# Design review: a nanobody against B3QQE0

A proline lay at the heart of this site on the target, UniProt B3QQE0, offering its nonpolar ring in a helix that also carried several lysines. Everything said here about binding, structures and outcomes alike, came from computation rather than measurement.

Target sequence: MKINLDRTSSGFCIGVQGTIHVAEEKLNQSGELYCLGDVVHNEVEVKRLEALGMETIDIPAFEELRDAEVLIRAHGEPPSTYETARRNNLAITDTTCPVVAKLQKTAKMLHQLGYQVIIYGKKIHPEVIGINGQCNDEGVVIKHPDLSDEAEIAPLDLGRKTALISQTTMDVPGFYELKKNLEKLFAEHGHRNPGTKSGEWMAVRDIDITSEKTGGRAMPELVYKDTICRQVSSRNGKLRDFALANDCIVFAAGRKSSNGQVLYSICKDANPHSYFIEDVDEIQPEWFVGENGKPVESVGICGATSTPMWLLEKVANYIGKTFGDDSGNPDA

Starting nanobody, numbered sequentially rather than by an antibody scheme: EVQLVESGGGVVQPGRSLRLSCAASGFTFSSYTMHWVRQAPGKGLEWIGWIYRSGSTFYNPSLKSLVTISRDDSTNTLYLQMNSLRAEDTAIYYCARVHFSETGDAFDYWGKGTLVTVSS

In the starting model, binder Thr33, His35 and Trp50 surrounded that proline, target Pro98. The binder's CDR2 loop covered target Ile14, Val22 and Asp94, CDR1 met Lys105, and CDR3 reached Val99 and Lys102. Each step swapped binder residues in the baseline, the best design up to then.

## Step 1: Positions 102, 103 and 106

Together, p.Glu102Gly, p.Thr103Trp and p.Ala106Gly were predicted to be highly detrimental to binding relative to the baseline. Binder Glu102 had rested against target Val99, Thr103 had grazed target Lys102 and Arg230, and Ala106 had lacked a lasting partner. The variant could not be placed reliably, so its contacts offered no explanation. The starting design stayed.

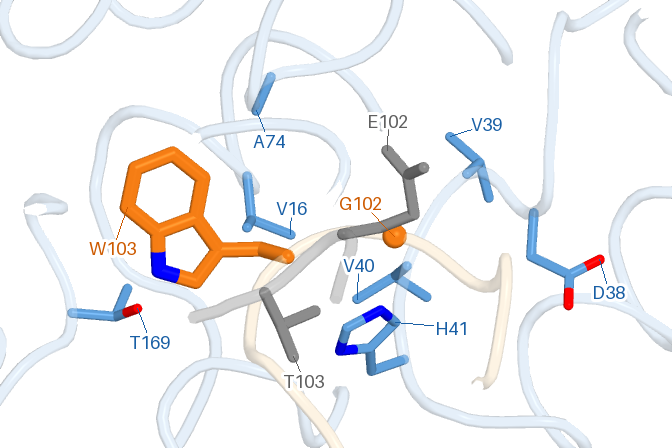
Swaps p.Thr103Trp and p.Glu102Gly, with the old binder overlaid on the new pose, old side chains gray, new orange, and target residues including Asp38 and His41 blue. Here and below, any dashes link polar atoms that lie close in one sampled model; some don't hold up in repeat predictions, and the text doesn't count them.

## Step 2: Positions 100, 101 and 102

Swaps p.Phe100Leu, p.Ser101Lys and p.Glu102Asp left the binder's predicted hold about as it was. Position 100 remained unengaged, Lys101 only brushed target Arg230, and the shorter Asp102 preserved the contact with target Val99. None was adopted.

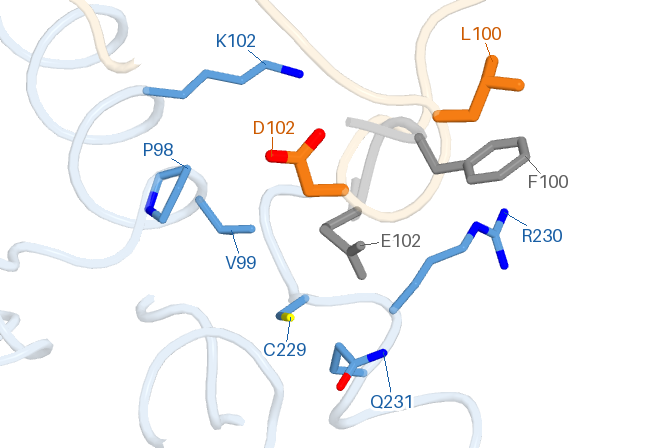
Swaps p.Glu102Asp and p.Phe100Leu with target Pro98, Val99 and Arg230.

## Step 3: Position 99

Next to the baseline, the p.His99Tyr variant probably bound worse in the prediction. Neither ring touched the target consistently. Elsewhere, binder Phe100 gained target Ile14 and Pro98, and Thr28 hydrogen-bonded to target Glu212. However, binder His35 left Pro98, and Ser31 lost its backbone hydrogen bond to target Lys105. Those losses may have outweighed the gains, and the swap was dropped.

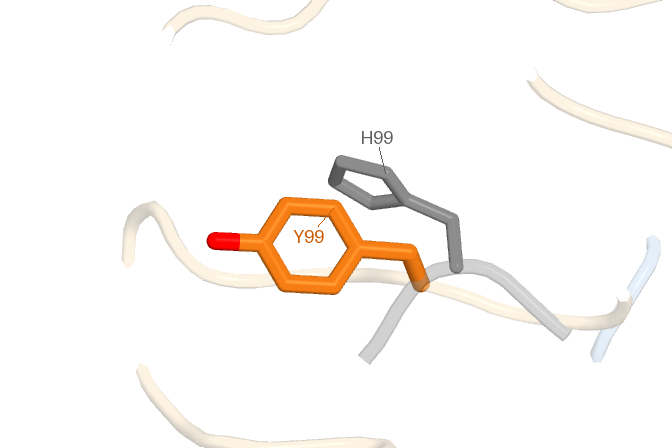
Swap p.His99Tyr, with no target residue near enough to draw.

## Step 4: Positions 98, 100 and 103

Compared with the baseline, the binder carrying p.Val98Asp, p.Phe100Leu and p.Thr103Trp showed a gain in predicted affinity. Asp98 lay against target Lys102 as valine had, now offering a complementary charge. Leu100 found no regular partner, while Trp103 skimmed target Arg230 and Gln231. Charge pairing was a plausible cause, but no swap was isolated. All three entered the baseline.

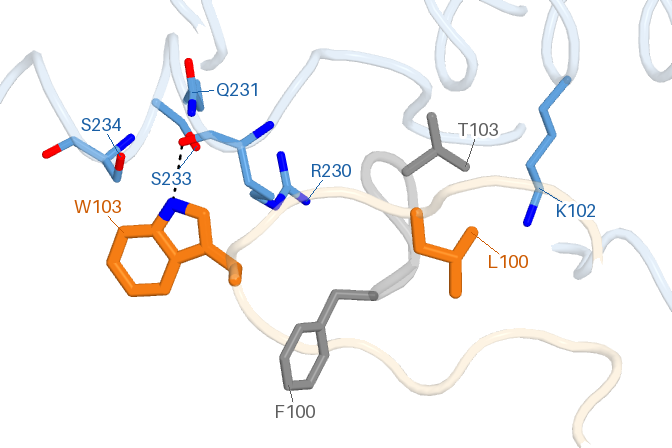
Swaps p.Thr103Trp and p.Phe100Leu with target Lys102, Arg230 and Gln231, old binder overlaid on the new pose.

## Step 5: Positions 58, 98 and 102

The set p.Phe58Asn, p.Asp98Glu and p.Glu102Tyr was expected to be severely detrimental to binding. In the baseline, binder Phe58 had covered target Ile14, Gln17, Gly18 and His21, while Asp98 and Glu102 had met target Lys102 and Arg230, respectively. No dependable pose emerged afterward. Small, polar asparagine may have been a poor substitute for a ring lying along a helix, though the other swaps could also have mattered. All were discarded.

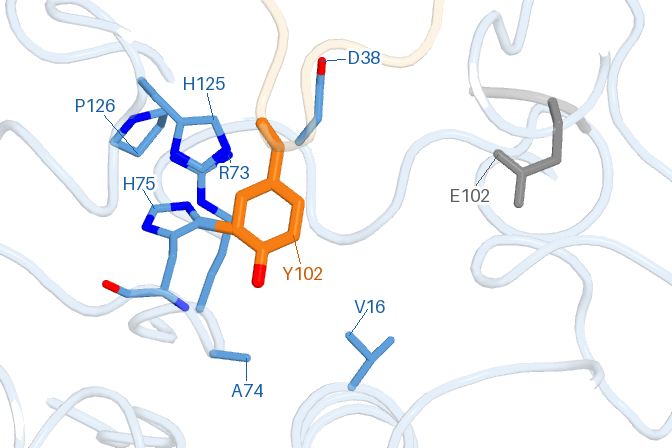
Swap p.Glu102Tyr with target Arg73, His75 and His125, old binder overlaid on the new pose.

## Step 6: Positions 99 and 105

Swaps p.His99Tyr and p.Asp105Glu left the modelled hold far looser than the baseline's. Binder His99 had by now settled against target Pro98 and Val99, whereas Asp105 had no stable contact. The variant's placement was too uncertain to reveal a cause, and the baseline stood.

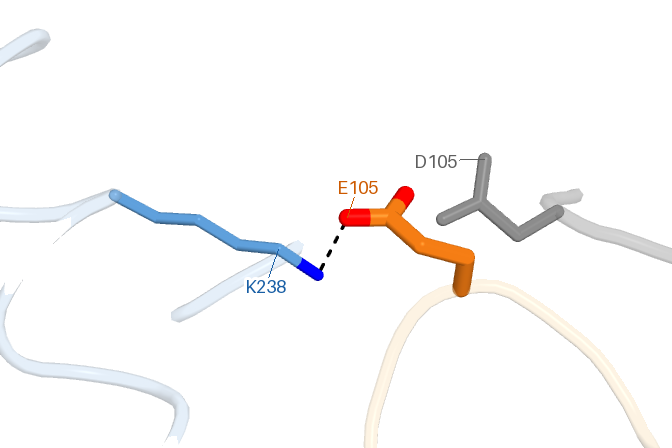
Swap p.Asp105Glu with target Lys238, old binder overlaid on the new pose.

## Step 7: Positions 31 and 107

Next to the baseline, the variant with p.Ser31Glu and p.Phe107Tyr was predicted to bind better. Position 31 kept its backbone hydrogen bond to target Lys105, and neither ring at 107 engaged the target. An acid near that lysine may have helped, but the contacts did not explain the gain. Both swaps were carried forward.

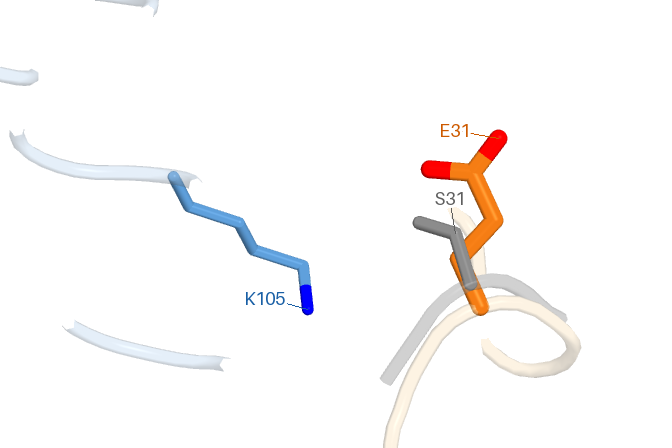
Swap p.Ser31Glu with target Lys105.

## Step 8: Positions 102, 104 and 105

The binder carrying p.Glu102Gly, p.Gly104Ser and p.Asp105Glu showed essentially no change from the baseline in computed affinity. Position 102 traded a faint touch on target Ile14 for a backbone-to-backbone hydrogen bond with Arg230. Previously unengaged, position 104 met target Arg230 and hydrogen-bonded to the Asp226 backbone, while 105 gained a salt bridge to target Lys225. The bridge to target Lys102 passed from binder Asp108 to Asp98. The added contacts brought no net benefit, and nothing was kept.

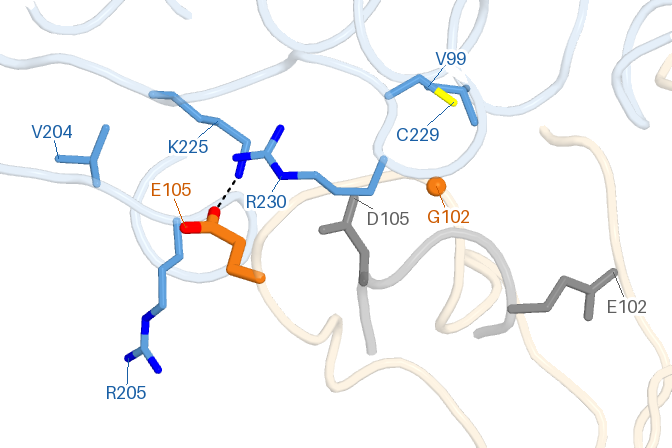
Swaps p.Glu102Gly and p.Asp105Glu with target Lys225 and Arg230, old binder overlaid on the new pose.

## Step 9: Positions 99, 105 and 106

Together, p.His99Tyr, p.Asp105Glu and p.Ala106Gly were predicted to be neutral for binding. Where His99 had leaned on target Val99, tyrosine only grazed target Lys102 and Gln231. Glu105 paired with target Lys225 but approached the like-charged Asp206, perhaps offsetting the attraction. Position 106 stayed out of contact, and binder Tyr52 lost target Val22. The baseline remained.

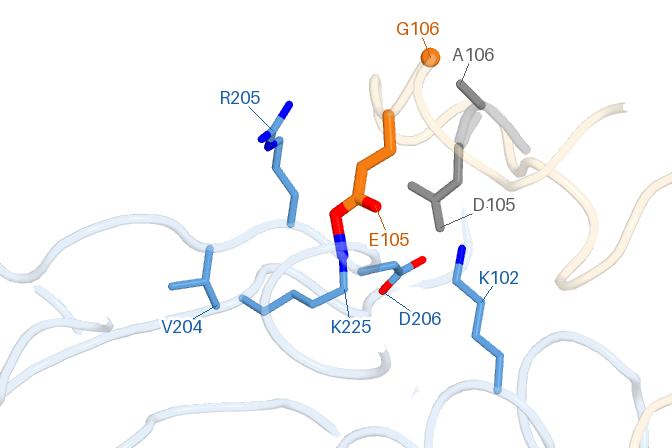
Swaps p.Asp105Glu and p.Ala106Gly with target Asp206 and Lys225, old binder overlaid on the new pose.

## Step 10: Position 102

Alone, p.Glu102Gly left the predicted hold much as it was. The glancing contact with target Ile14 again gave way to a main-chain hydrogen bond with Arg230, and binder Ser101 bonded to target Gln231. The glutamate side chain appeared dispensable here, but the swap was not adopted.

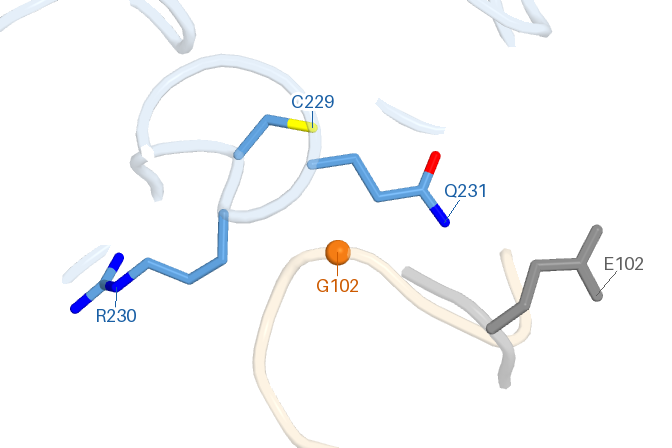
Swap p.Glu102Gly with target Cys229, Arg230 and Gln231, old binder overlaid on the new pose.

## Step 11: Positions 99 and 105

The variant with p.His99Tyr and p.Asp105Glu was modelled to bind about as well as the baseline, which stayed. Position 99 exchanged target Val99 for a light touch on Ile14. Glu105 bridged target Lys102 and Lys225, met Arg205 and bonded to the backbone of Asp206, close to its negative charge. This same pair had fared far worse in step 6, suggesting that the step 7 swaps made it tolerable.

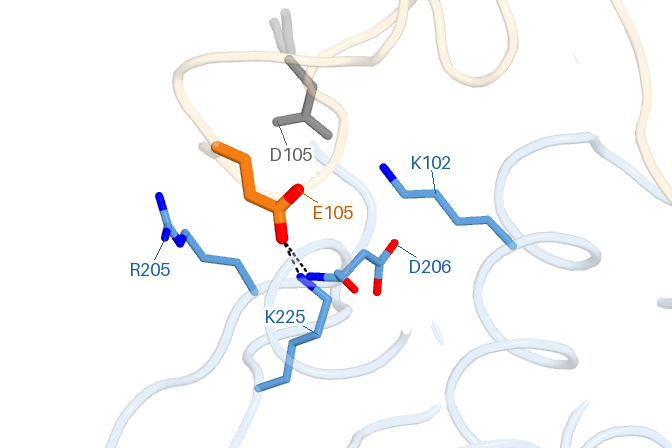
Swap p.Asp105Glu with target Lys102, Asp206 and Lys225, old binder overlaid on the new pose.

## Step 12: Positions 99, 102, 105 and 106

Compared with the baseline, the binder carrying p.His99Tyr, p.Glu102Gly, p.Asp105Glu and p.Ala106Gly showed a slight gain in predicted affinity. Tyr99 retained histidine's contact with target Val99, added Pro98 and hydrogen-bonded to Gln231. Binder Gly102 and Trp103 bonded to the backbones of target Arg230 and Thr227, respectively, while Glu105 again bridged target Lys225 near Asp206.

This combined the separately neutral steps 9 and 10, and glycine's flexibility may have let the loop seat its aromatic rings. All four swaps were kept, so the baseline now held every swap rejected in step 1.

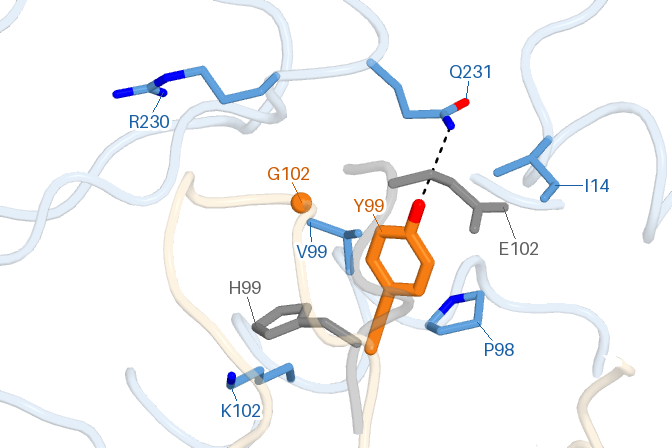
Swaps p.His99Tyr and p.Glu102Gly with target Pro98, Val99, Arg230 and Gln231.

## Step 13: Positions 32 and 52

The pair p.Tyr32Glu and p.Tyr52Ala was predicted to be strongly detrimental to binding. Binder Tyr32 had lain against target Lys105, and Tyr52 against target Val22 and Thr95. Without them, no trustworthy arrangement was found. Lost aromatic packing was a likely cause, although the two swaps could not be separated. Both tyrosines stayed.

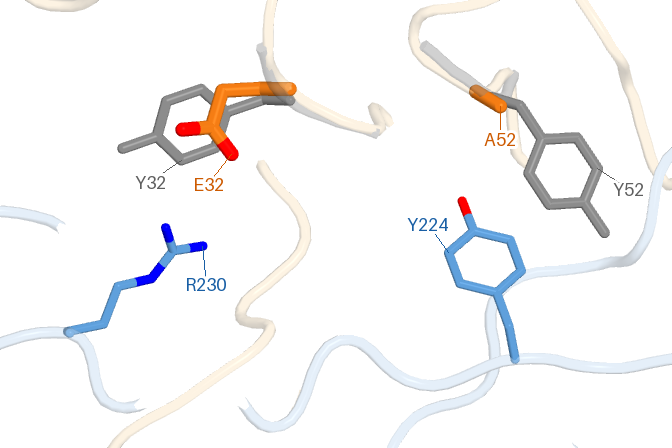
Swaps p.Tyr52Ala and p.Tyr32Glu with target Tyr224 and Arg230, old binder overlaid on the new pose.

## Step 14: Positions 104, 105 and 107

Swaps p.Gly104Ser, p.Glu105Lys and p.Tyr107Phe left the computed hold looser than the baseline's. Reversing the charge at 105 removed the bridge to target Lys225 without creating one to Asp206. Positions 104 and 107 remained unengaged, and binder Ser54 lost its packing against target Asp94. The set was rejected.

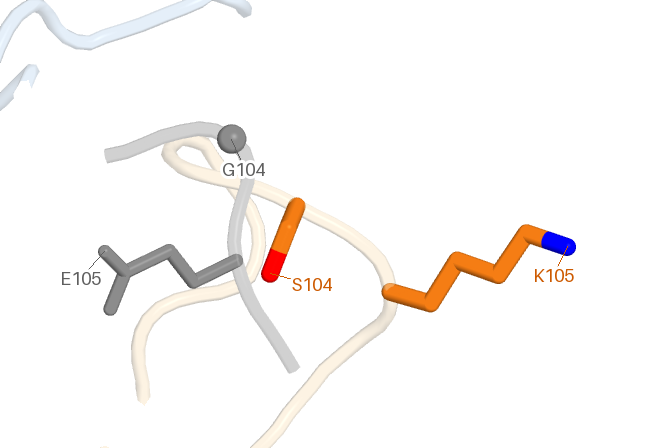
Swaps p.Glu105Lys and p.Gly104Ser, old binder overlaid on the new pose, with no target residue near enough to draw.

## Step 15: Positions 104 and 107

Next to the baseline, the variant with p.Gly104Ser and p.Tyr107Phe was predicted to bind about equally well, and was not adopted. Neither position held a target contact before or after. Binder Trp103 lost target Val99, Lys102 and Leu103, while Tyr99 and Ser101 gained target Lys102 and Arg230, respectively. This pointed to p.Glu105Lys as the liability in step 14.

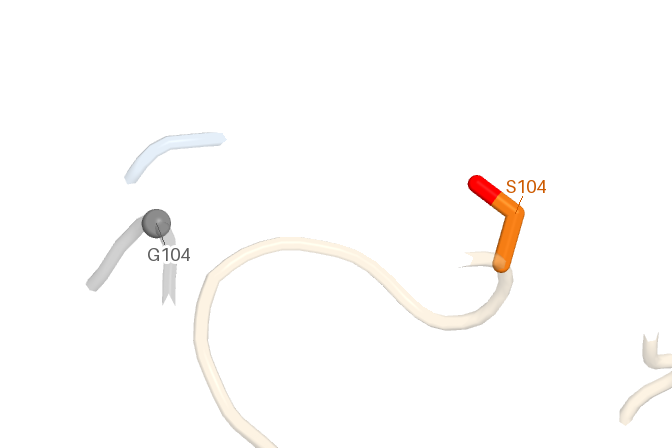
Swap p.Gly104Ser, old binder overlaid on the new pose, with no target residue near enough to draw.

## The resulting design and the site's preferences

The step 12 design was best overall, predicted to bind far better than the start, with moderate confidence in its interface. It carried p.Ser31Glu, p.Val98Asp, p.His99Tyr, p.Phe100Leu, p.Glu102Gly, p.Thr103Trp, p.Asp105Glu, p.Ala106Gly and p.Phe107Tyr.

Final sequence: EVQLVESGGGVVQPGRSLRLSCAASGFTFSEYTMHWVRQAPGKGLEWIGWIYRSGSTFYNPSLKSLVTISRDDSTNTLYLQMNSLRAEDTAIYYCARDYLSGWGEGYDYWGKGTLVTVSS

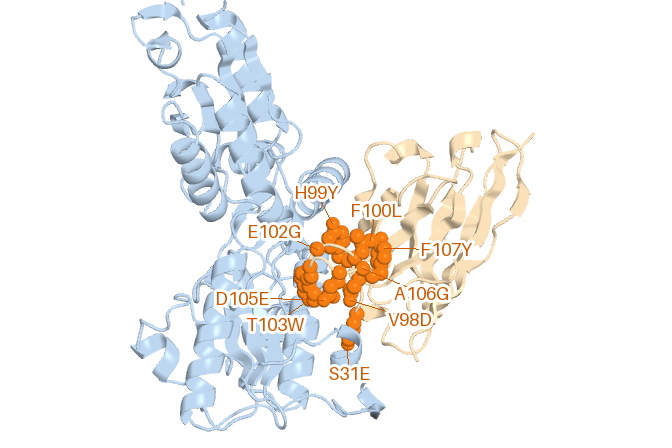
The final complex, target pale blue and binder pale orange, with side chains changed from the start as orange spheres.

The predictions favored an aromatic binder face: Trp47 and Trp50 over target Ile14, Tyr52 on Val22, Phe58 along Gln17 to His21, and Tyr32 against Lys105. Binder Thr33, His35 and Trp50 enclosed target Pro98, while Arg53 and Ser54 supplied a salt bridge and a hydrogen bond to target Asp94. Most of these positions were never varied.

They also favored acids at binder 31, 98 and 105, near target Lys105, Lys102 and Lys225, although each arrived with other swaps. In CDR3, the preferred combination put Tyr99 and Trp103 around target Val99, with Gly102 bonding to the target's backbone at Arg230.

The models argued against lysine at 105 and against sets that stripped the rings from 32 and 52, or from 58. They also cautioned against transferring CDR3 swaps between backgrounds, since the same swaps could be damaging in one and tolerated in another.